# Mutations in a nanobody modelled against a Clostridium DUF2922 protein

The starting design was a 121-residue nanobody (VHH) that sat across helix and strand surfaces of its target, a DUF2922 domain-containing protein from Clostridium. Effects on binding were judged by computer from modelled interfaces, so neither structures nor outcomes were measured.

Target sequence, possibly a single domain: MSKLLVMNFITNKGKKMNIKVKDIKPDIEEETVAEVMNAIIDKNVFLSAAGKPVEIASAQVVETTVTDIDV

Starting nanobody: EVQLVESGGGLVQPGGSLRLSCAASGRLFLIYSVGWFRQAPGKGRELVASIRIVGGSTYYPDSVEGRFTISRDNAKRMVYLQMNSLRAEDTAVYYCAASSGTDIEERYRYWGQGTQVTVSS

In silico complex, binder last:
Amino acid sequence: MSKLLVMNFITNKGKKMNIKVKDIKPDIEEETVAEVMNAIIDKNVFLSAAGKPVEIASAQVVETTVTDIDV
Amino acid sequence: EVQLVESGGGLVQPGGSLRLSCAASGRLFLIYSVGWFRQAPGKGRELVASIRIVGGSTYYPDSVEGRFTISRDNAKRMVYLQMNSLRAEDTAVYYCAASSGTDIEERYRYWGQGTQVTVSS
Repeated sequence: MSKLLVMNFITNKGKKMNIKVKDIKPDIEEETVAEVMNAIIDKNVFLSAAGKPVEIASAQVVETTVTDIDV
Repeated sequence: EVQLVESGGGLVQPGGSLRLSCAASGRLFLIYSVGWFRQAPGKGRELVASIRIVGGSTYYPDSVEGRFTISRDNAKRMVYLQMNSLRAEDTAVYYCAASSGTDIEERYRYWGQGTQVTVSS
């Protein structure tokens, strides 16, 4: 079972972008996510064709479960 | 959603002091900064103080620098505005607002109902 953190931002160009972190701890706290997203805006180290992140939009934890099917 | 409720407004004499409070509730991870805005009759809203929720750095425009102090208590989910040396031109409705991003008015998405501050003899 793996968990993916998806952090969504609005850029200075008004476009959407996201940053994904694989294999996060199952017990990640909302406060930790807030601190990471604030740091991403403050550090200004993520650049994309869409611009730089300046606004928090949303965050999700995506969980993937693989169940084998015998054939 | 974030919900903000202001309190502490009232009537005060010139030279007096007043402390406004802002109680925050809801999805607080969406908050990047909290600001106090004011709006006098017939004028636009203006930012008079802001504070970063992470790190606590503050901003003030020249019109209130040295007279107003913004502070926070994250454990109580409170933001305060201490207003000293009040003047008649400080008379306005004061709003607590929360921004989801860097400090421009369009990014202040959550607003309280406002509290009246009147400076008059």

Residues are numbered sequentially along each chain, not by an antibody scheme.

CDR1 and CDR2 covered the helical surface. Binder Phe29 lay against target Glu30 and Ala34, while binder Tyr32, Arg52 and Val54 gathered around the target patch of Asn38, Ile41 and Asp42. CDR3 ran along the strand, where the backbones of binder Ser100 and Thr102 paired with those of target Ile56 and Val54, respectively. Binder Arg107 and Arg109 formed salt bridges with target Glu55.

## 1. Tyr32 to Trp and Arg52 to Gln

Binder Tyr32, in CDR1, rested on target Asn38 and Ile41 and hydrogen-bonded to Asp42. Binder Arg52, in CDR2, hydrogen-bonded to Asn38 and formed a salt bridge with Asp42. With Trp and Gln in their places, predicted affinity was far lower, and the starting design remained the running best.

No reliable binding pose emerged. The bulkier ring or the loss of positive charge near Asp42 could have been responsible, but the mutations were not separated.

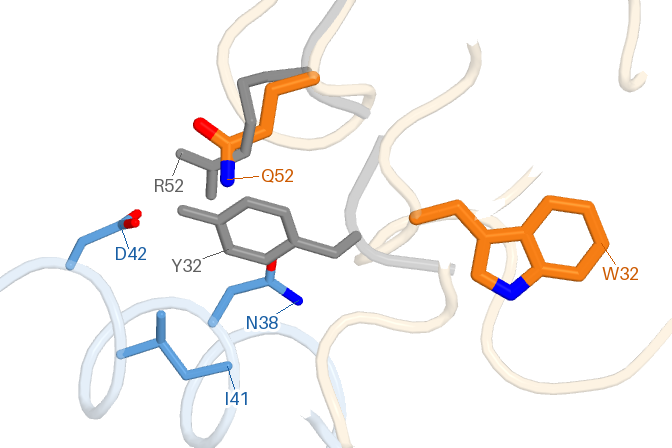
Tyr32 to Trp and Arg52 to Gln overlaid on the earlier pose, with old side chains gray, new ones orange, and target Asn38, Ile41 and Asp42 blue. Here and below, any dashes link polar atoms that lie close in one sampled model; a bond that most other predictions lack is treated as absent in the text.

## 2. Gly101 to Asn

Gly101 in CDR3 only grazed target Val54 and Glu55. Its mutation to Asn was predicted to weaken binding greatly. The candidate could not be placed with confidence. Lying between residues that paired with the target strand, this position may need glycine's small size or backbone freedom.

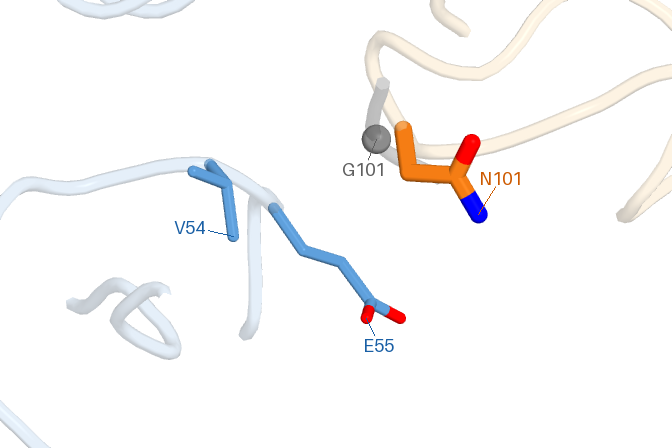
Gly101 to Asn, with target Val54 and Glu55.

## 3. Ser100 to Arg

Besides its backbone pairing with target Ile56, binder Ser100 touched and hydrogen-bonded to Glu55. Substituting Arg left predicted affinity essentially unchanged, and the mutation was not kept.

Arg100 retained the backbone pairing and lay against Glu55 and Ile56, but lost the hydrogen bond to Glu55 and formed no salt bridge. The added packing may have offset that loss.

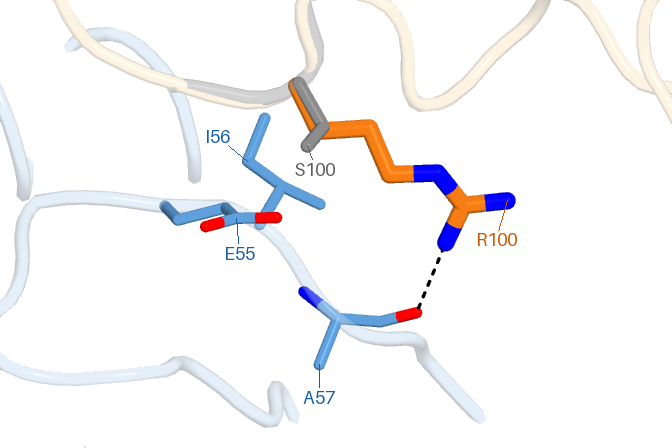
Ser100 to Arg, with target Glu55, Ile56 and Ala57.

## 4. Phe29 to Leu

Phe29 in CDR1, which leaned on target Glu30 and Ala34, was changed to Leu. Predicted affinity was lower than for the running best, and the pose was uncertain. Leucine is also hydrophobic, but its smaller, branched side chain probably covered this surface less well than a flat ring.

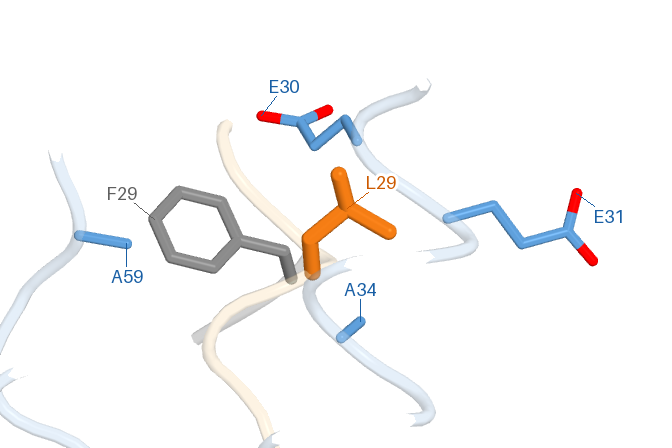
Phe29 to Leu overlaid on the earlier pose, with target Glu30, Glu31, Ala34 and Ala59.

## 5. Tyr32 to Asn

This candidate put Asn in place of binder Tyr32, which contacted target Asn38, Ile41 and Asp42. Binding was predicted to weaken sharply, and no dependable pose was found. Asparagine can form hydrogen bonds, but it was probably too short to reach Asp42 while also covering Ile41.

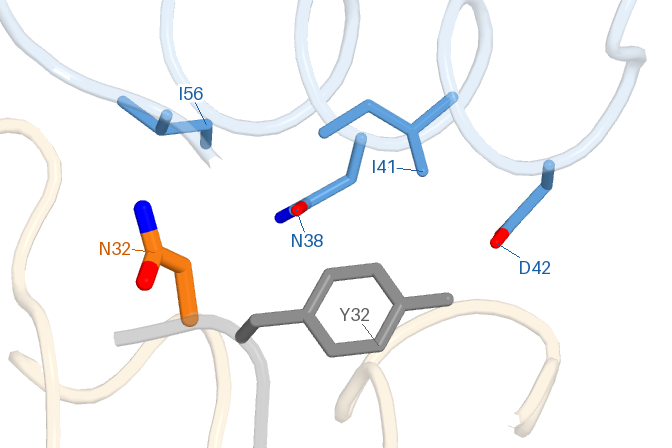
Tyr32 to Asn, with target Asn38, Ile41, Asp42 and Ile56.

## 6. Phe29 to Tyr and Ser100 to Thr

Binder Phe29, against target Glu30 and Ala34, became Tyr, and binder Ser100, bonded to target Glu55 and Ile56, became Thr. Together the mutations were predicted to strengthen binding, and this candidate became the running best.

Tyr29 kept the earlier packing, extended it to target Ser58 and Ala59, and gained a backbone hydrogen bond to Glu30. Thr100 preserved serine's contacts. Nearby, binder Leu28 and Ile31 gained backbone hydrogen bonds to target Glu30 and Asn38, respectively, although binder Tyr32 no longer rested on Asn38. The new contacts suggest a better-seated CDR1, but neither mutation can be credited alone.

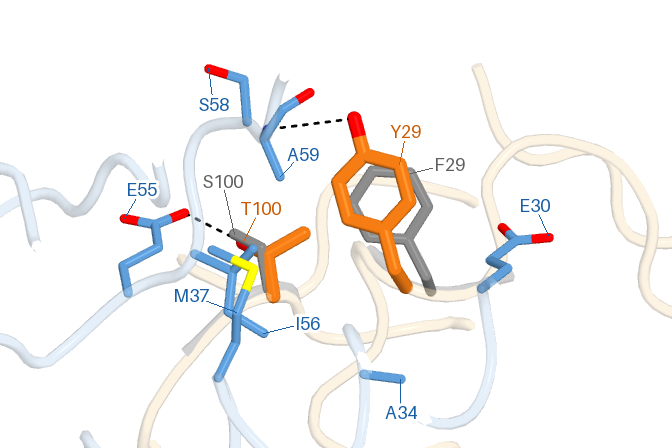
Phe29 to Tyr and Ser100 to Thr, with target Glu30, Ala34, Met37, Glu55, Ile56, Ser58 and Ala59.

## 7. Arg109 to Asn

Arg109 in CDR3, a salt-bridge partner of target Glu55, was replaced by Asn. Predicted affinity fell far below that of the running best. The model gave no trustworthy pose, plausibly because a short, neutral amide could not replace the charge pairing.

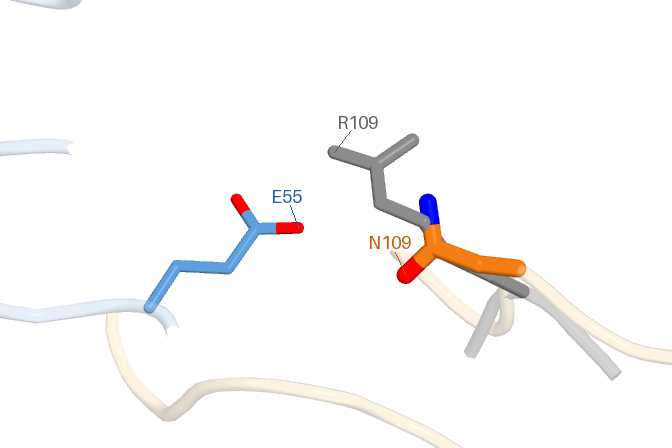
Arg109 to Asn, with target Glu55.

## 8. Arg107 to Gly

Binder Arg107 lay across target Val54 and Glu55 and formed a salt bridge with the latter. Mutating it to Gly was predicted to weaken binding severely, and the nanobody's placement became uncertain. Glycine removed both charge and packing surface, and may also have loosened CDR3.

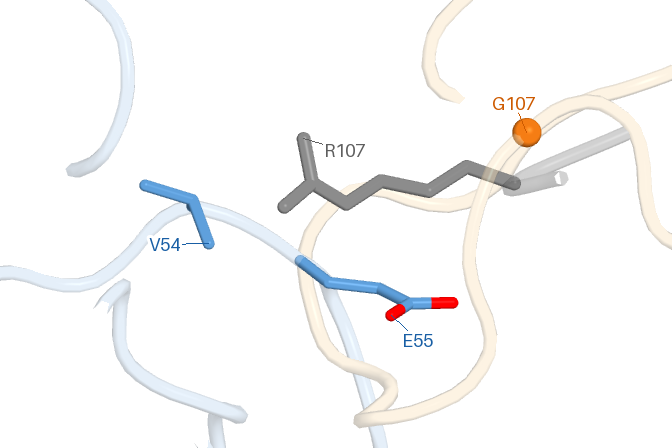
Arg107 to Gly overlaid on the earlier pose, with target Val54 and Glu55.

## 9. Tyr32 to Lys

In the running best, binder Tyr32 touched target Ile41 and hydrogen-bonded to Asp42. With Lys there, predicted affinity was much lower, and no convincing pose resulted. Although lysine could in principle pair with Asp42, a flexible charged chain was apparently a poor substitute for a rigid ring bearing a hydroxyl.

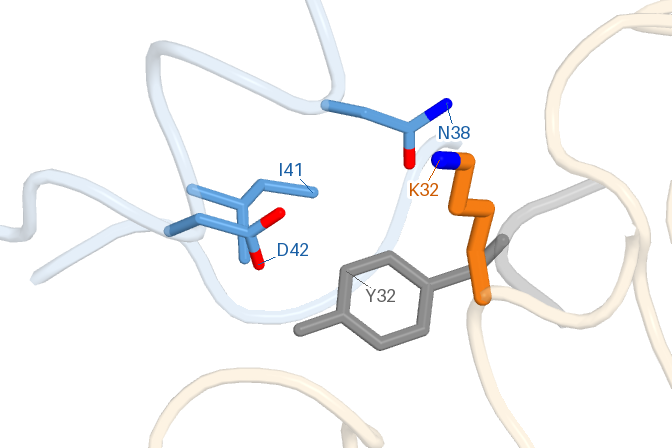
Tyr32 to Lys, with target Asn38, Ile41 and Asp42.

## 10. Gly101 to Asn

Binder Gly101, still in marginal contact with target Val54 and Glu55, was again mutated to Asn, now alongside Tyr29 and Thr100. As before, predicted affinity was far lower and the pose unresolved. The threonine next door evidently did not make the loop more accommodating.

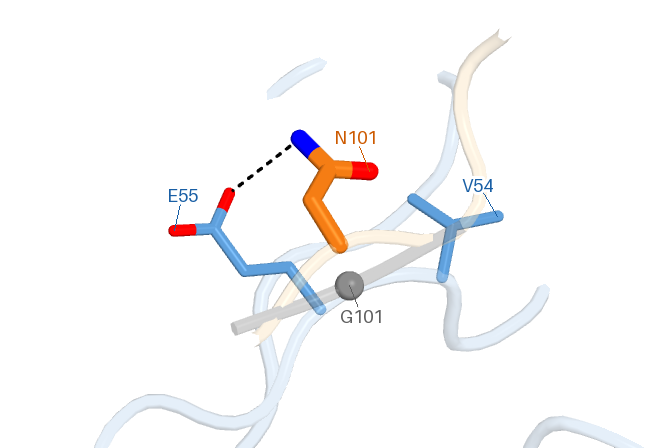
Gly101 to Asn, with target Val54 and Glu55.

## 11. Tyr108 to Val

Tyr108 in CDR3, which made no consistent contact with the target, was changed to Val. Predicted affinity was higher, and Val108 joined Tyr29 and Thr100 in the running best.

Valine likewise made no lasting contact, and the gain appeared in another loop, where binder Tyr29 now touched target Met37. The contacts do not readily explain the result, though an indirect effect on the flanking Arg107 and Arg109 is possible.

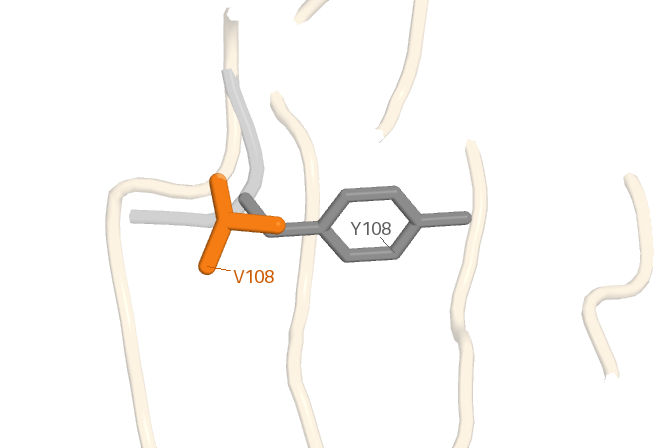
Tyr108 to Val, with no target residue near enough to be drawn.

## 12. Tyr29 to Phe and Thr100 to Ser

Binder Tyr29 now contacted target Glu30, Val33, Ala34, Met37, Ser58 and Ala59, with hydrogen bonds to Glu30 and the Ala59 backbone. Binder Thr100 engaged target Glu55 and Ile56. Returning both to their starting residues, Phe and Ser, was predicted to weaken binding greatly.

Phe29 lost those hydrogen bonds and the contacts with Val33 and Met37. Ser100 kept its hydrogen bonds, but it and binder Arg107 stopped packing against Glu55, and binder Leu28 lost its bond to Glu30. The tyrosine hydroxyl probably anchored CDR1 at Ala59, although threonine's methyl group may also have mattered.

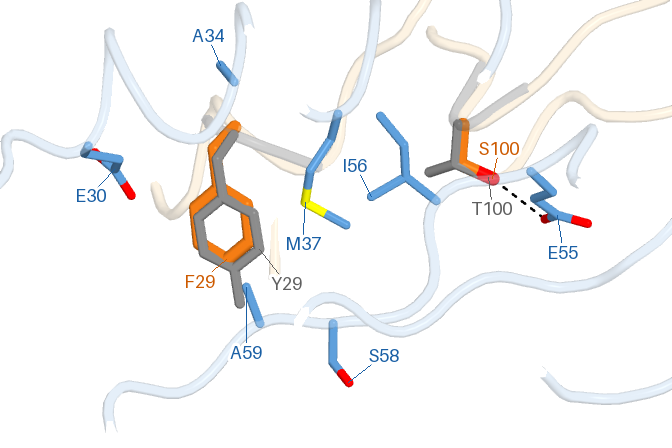
Tyr29 to Phe and Thr100 to Ser, with target Glu30, Ala34, Met37, Glu55, Ile56, Ser58 and Ala59.

## 13. Tyr32 to Asp

Asp replaced binder Tyr32, which lay against target Ile41 and Asp42 and hydrogen-bonded to the latter. The candidate had far lower predicted affinity and no well-defined pose. Beyond the loss of the ring, a carboxylate near Asp42 would be expected to cause repulsion.

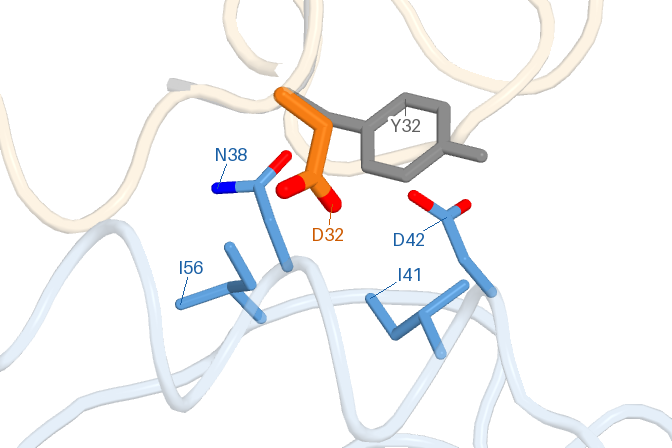
Tyr32 to Asp overlaid on the earlier pose, with target Asn38, Ile41, Asp42 and Ile56.

## 14. Tyr32 to Thr

The same binder tyrosine, in contact with target Ile41 and Asp42, was changed to Thr. This mutation was predicted to weaken binding markedly, and the complex could not be modelled reliably. Threonine retains a hydroxyl, which suggests that tyrosine's reach and packing surface were needed as well.

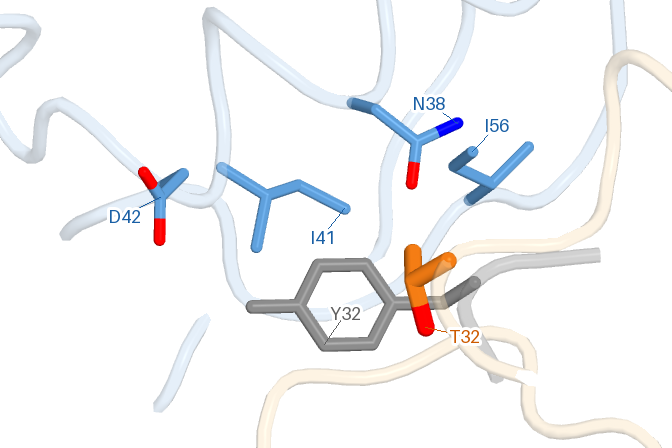
Tyr32 to Thr, with target Asn38, Ile41, Asp42 and Ile56.

## 15. Tyr29 to Met

Binder Tyr29, which spanned the target helix around Ala34 and the strand at Ser58 and Ala59, was mutated to Met. Predicted affinity was much lower.

Met29 touched only Ala59, and binder Leu28 and Ile31 lost their backbone hydrogen bonds to target Glu30 and Asn38. A flexible side chain with neither ring nor hydroxyl seemed unable to hold CDR1 against the helix.

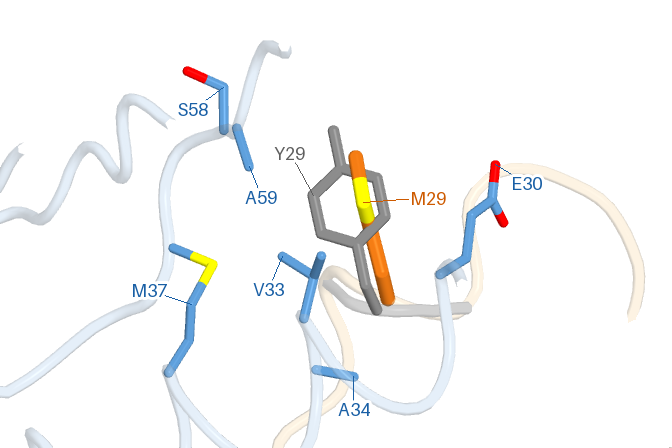
Tyr29 to Met, with target Glu30, Val33, Ala34, Met37, Ser58 and Ala59.

## 16. Tyr29 to Pro

Pro was substituted for binder Tyr29, which packed between helix and strand and hydrogen-bonded to target Glu30 and Ala59. A large weakening of binding was predicted.

The nanobody shifted, leaving Pro29 without a persistent contact. Binder Leu28 lost its bond to Glu30, and binder Arg107 came away from target Val54. Proline lacks tyrosine's reach, and its constrained backbone may have distorted the loop.

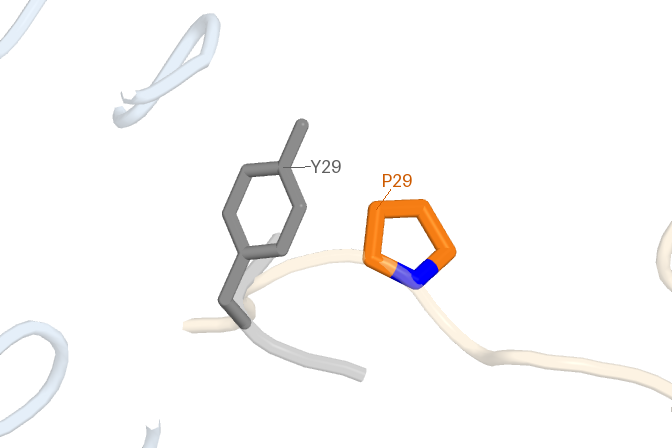
Tyr29 to Pro, with the old binder overlaid on the new pose and no target residue near enough to be drawn.

## 17. Ile31 to Asn and Gly101 to Trp

Ile31 in CDR1 made a backbone hydrogen bond to target Asn38, while Gly101 in CDR3 brushed target Val54 and Glu55. Changing them to Asn and Trp gave far lower predicted affinity and no credible pose. Crowding at position 101 would agree with the earlier asparagine results there, but the mutation at position 31 may have contributed.

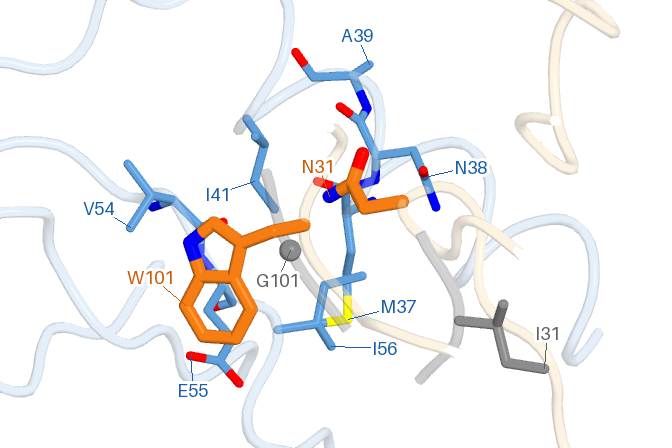
Ile31 to Asn and Gly101 to Trp overlaid on the earlier pose, with target Met37, Asn38, Ala39, Ile41, Val54, Glu55 and Ile56.

## 18. Arg109 to His

Binder Arg109, paired by charge with target Glu55, was mutated to His. Binding was predicted to be far weaker, and the pose was left in doubt. Histidine is shorter and mostly uncharged at neutral pH, so, like asparagine, it probably could not sustain the salt bridge.

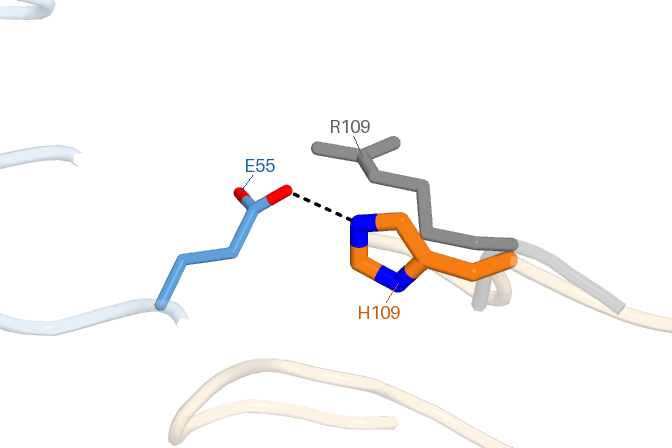
Arg109 to His, with target Glu55.

## 19. Gly55 to Ile

Gly55 in CDR2, which had no regular contact with the target, was changed to Ile. The mutation was predicted to strengthen binding and was carried into the running best.

Ile55 made no consistent contact itself, but its neighbour, binder Val54, now reached target Ala34. Binder Tyr29 gained packing against target Ile56, and binder Tyr32 regained it against Asn38, while binder Ile31 lost its bond to Asn38. Replacing a flexible glycine may have adjusted how CDR2 and the adjacent CDR1 settled on the target.

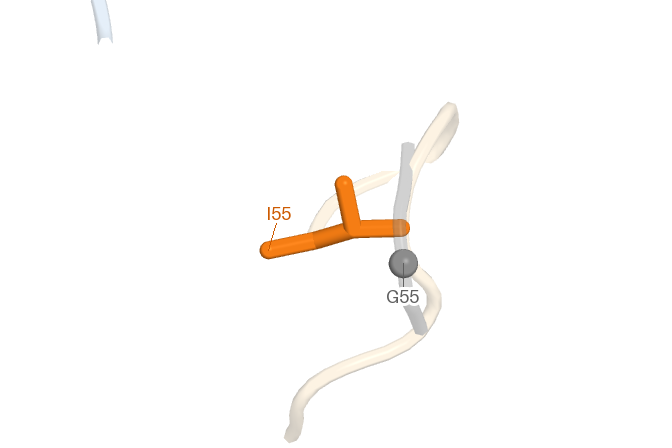
Gly55 to Ile, with no target residue near enough to be drawn.

## The final design and the target's preferences

Candidate 19 was the best overall, with far higher predicted affinity than the starting design. It carried Phe29 to Tyr, Gly55 to Ile, Ser100 to Thr and Tyr108 to Val, and its interface was modelled with confidence.

Final nanobody: EVQLVESGGGLVQPGGSLRLSCAASGRLYLIYSVGWFRQAPGKGRELVASIRIVIGSTYYPDSVEGRFTISRDNAKRMVYLQMNSLRAEDTAVYYCAASTGTDIEERVRYWGQGTQVTVSS

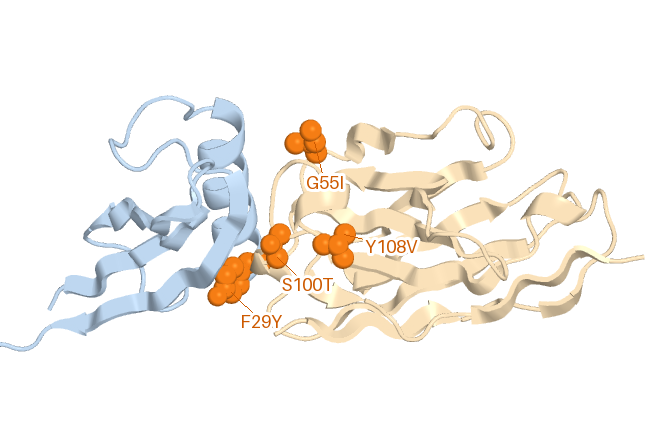
The final complex, with the target pale blue, the binder pale orange and side chains that differ from the start as orange spheres.

On the helical side, the predictions favor tyrosine at binder positions 29 and 32. Tyr29 bridged helix and strand and hydrogen-bonded to the backbone of target Ala59, while Tyr32 covered target Asn38 and Ile41 and bonded to Asp42. Binder Leu28, Arg52 and Val54 added backbone bonding, a salt bridge and packing, respectively, though none was mutated alone.

Along the strand, the predictions favor backbone pairing through binder Thr100 and Thr102, glycine between them, and long, positively charged side chains at 107 and 109 facing target Glu55. Position 100 tolerated some variation. Binder Ile55 and Val108 are also favored, apparently through indirect effects.

The predictions argue against removing the ring at binder position 29 or 32, adding a bulkier residue at 101, or giving up either arginine that faced Glu55.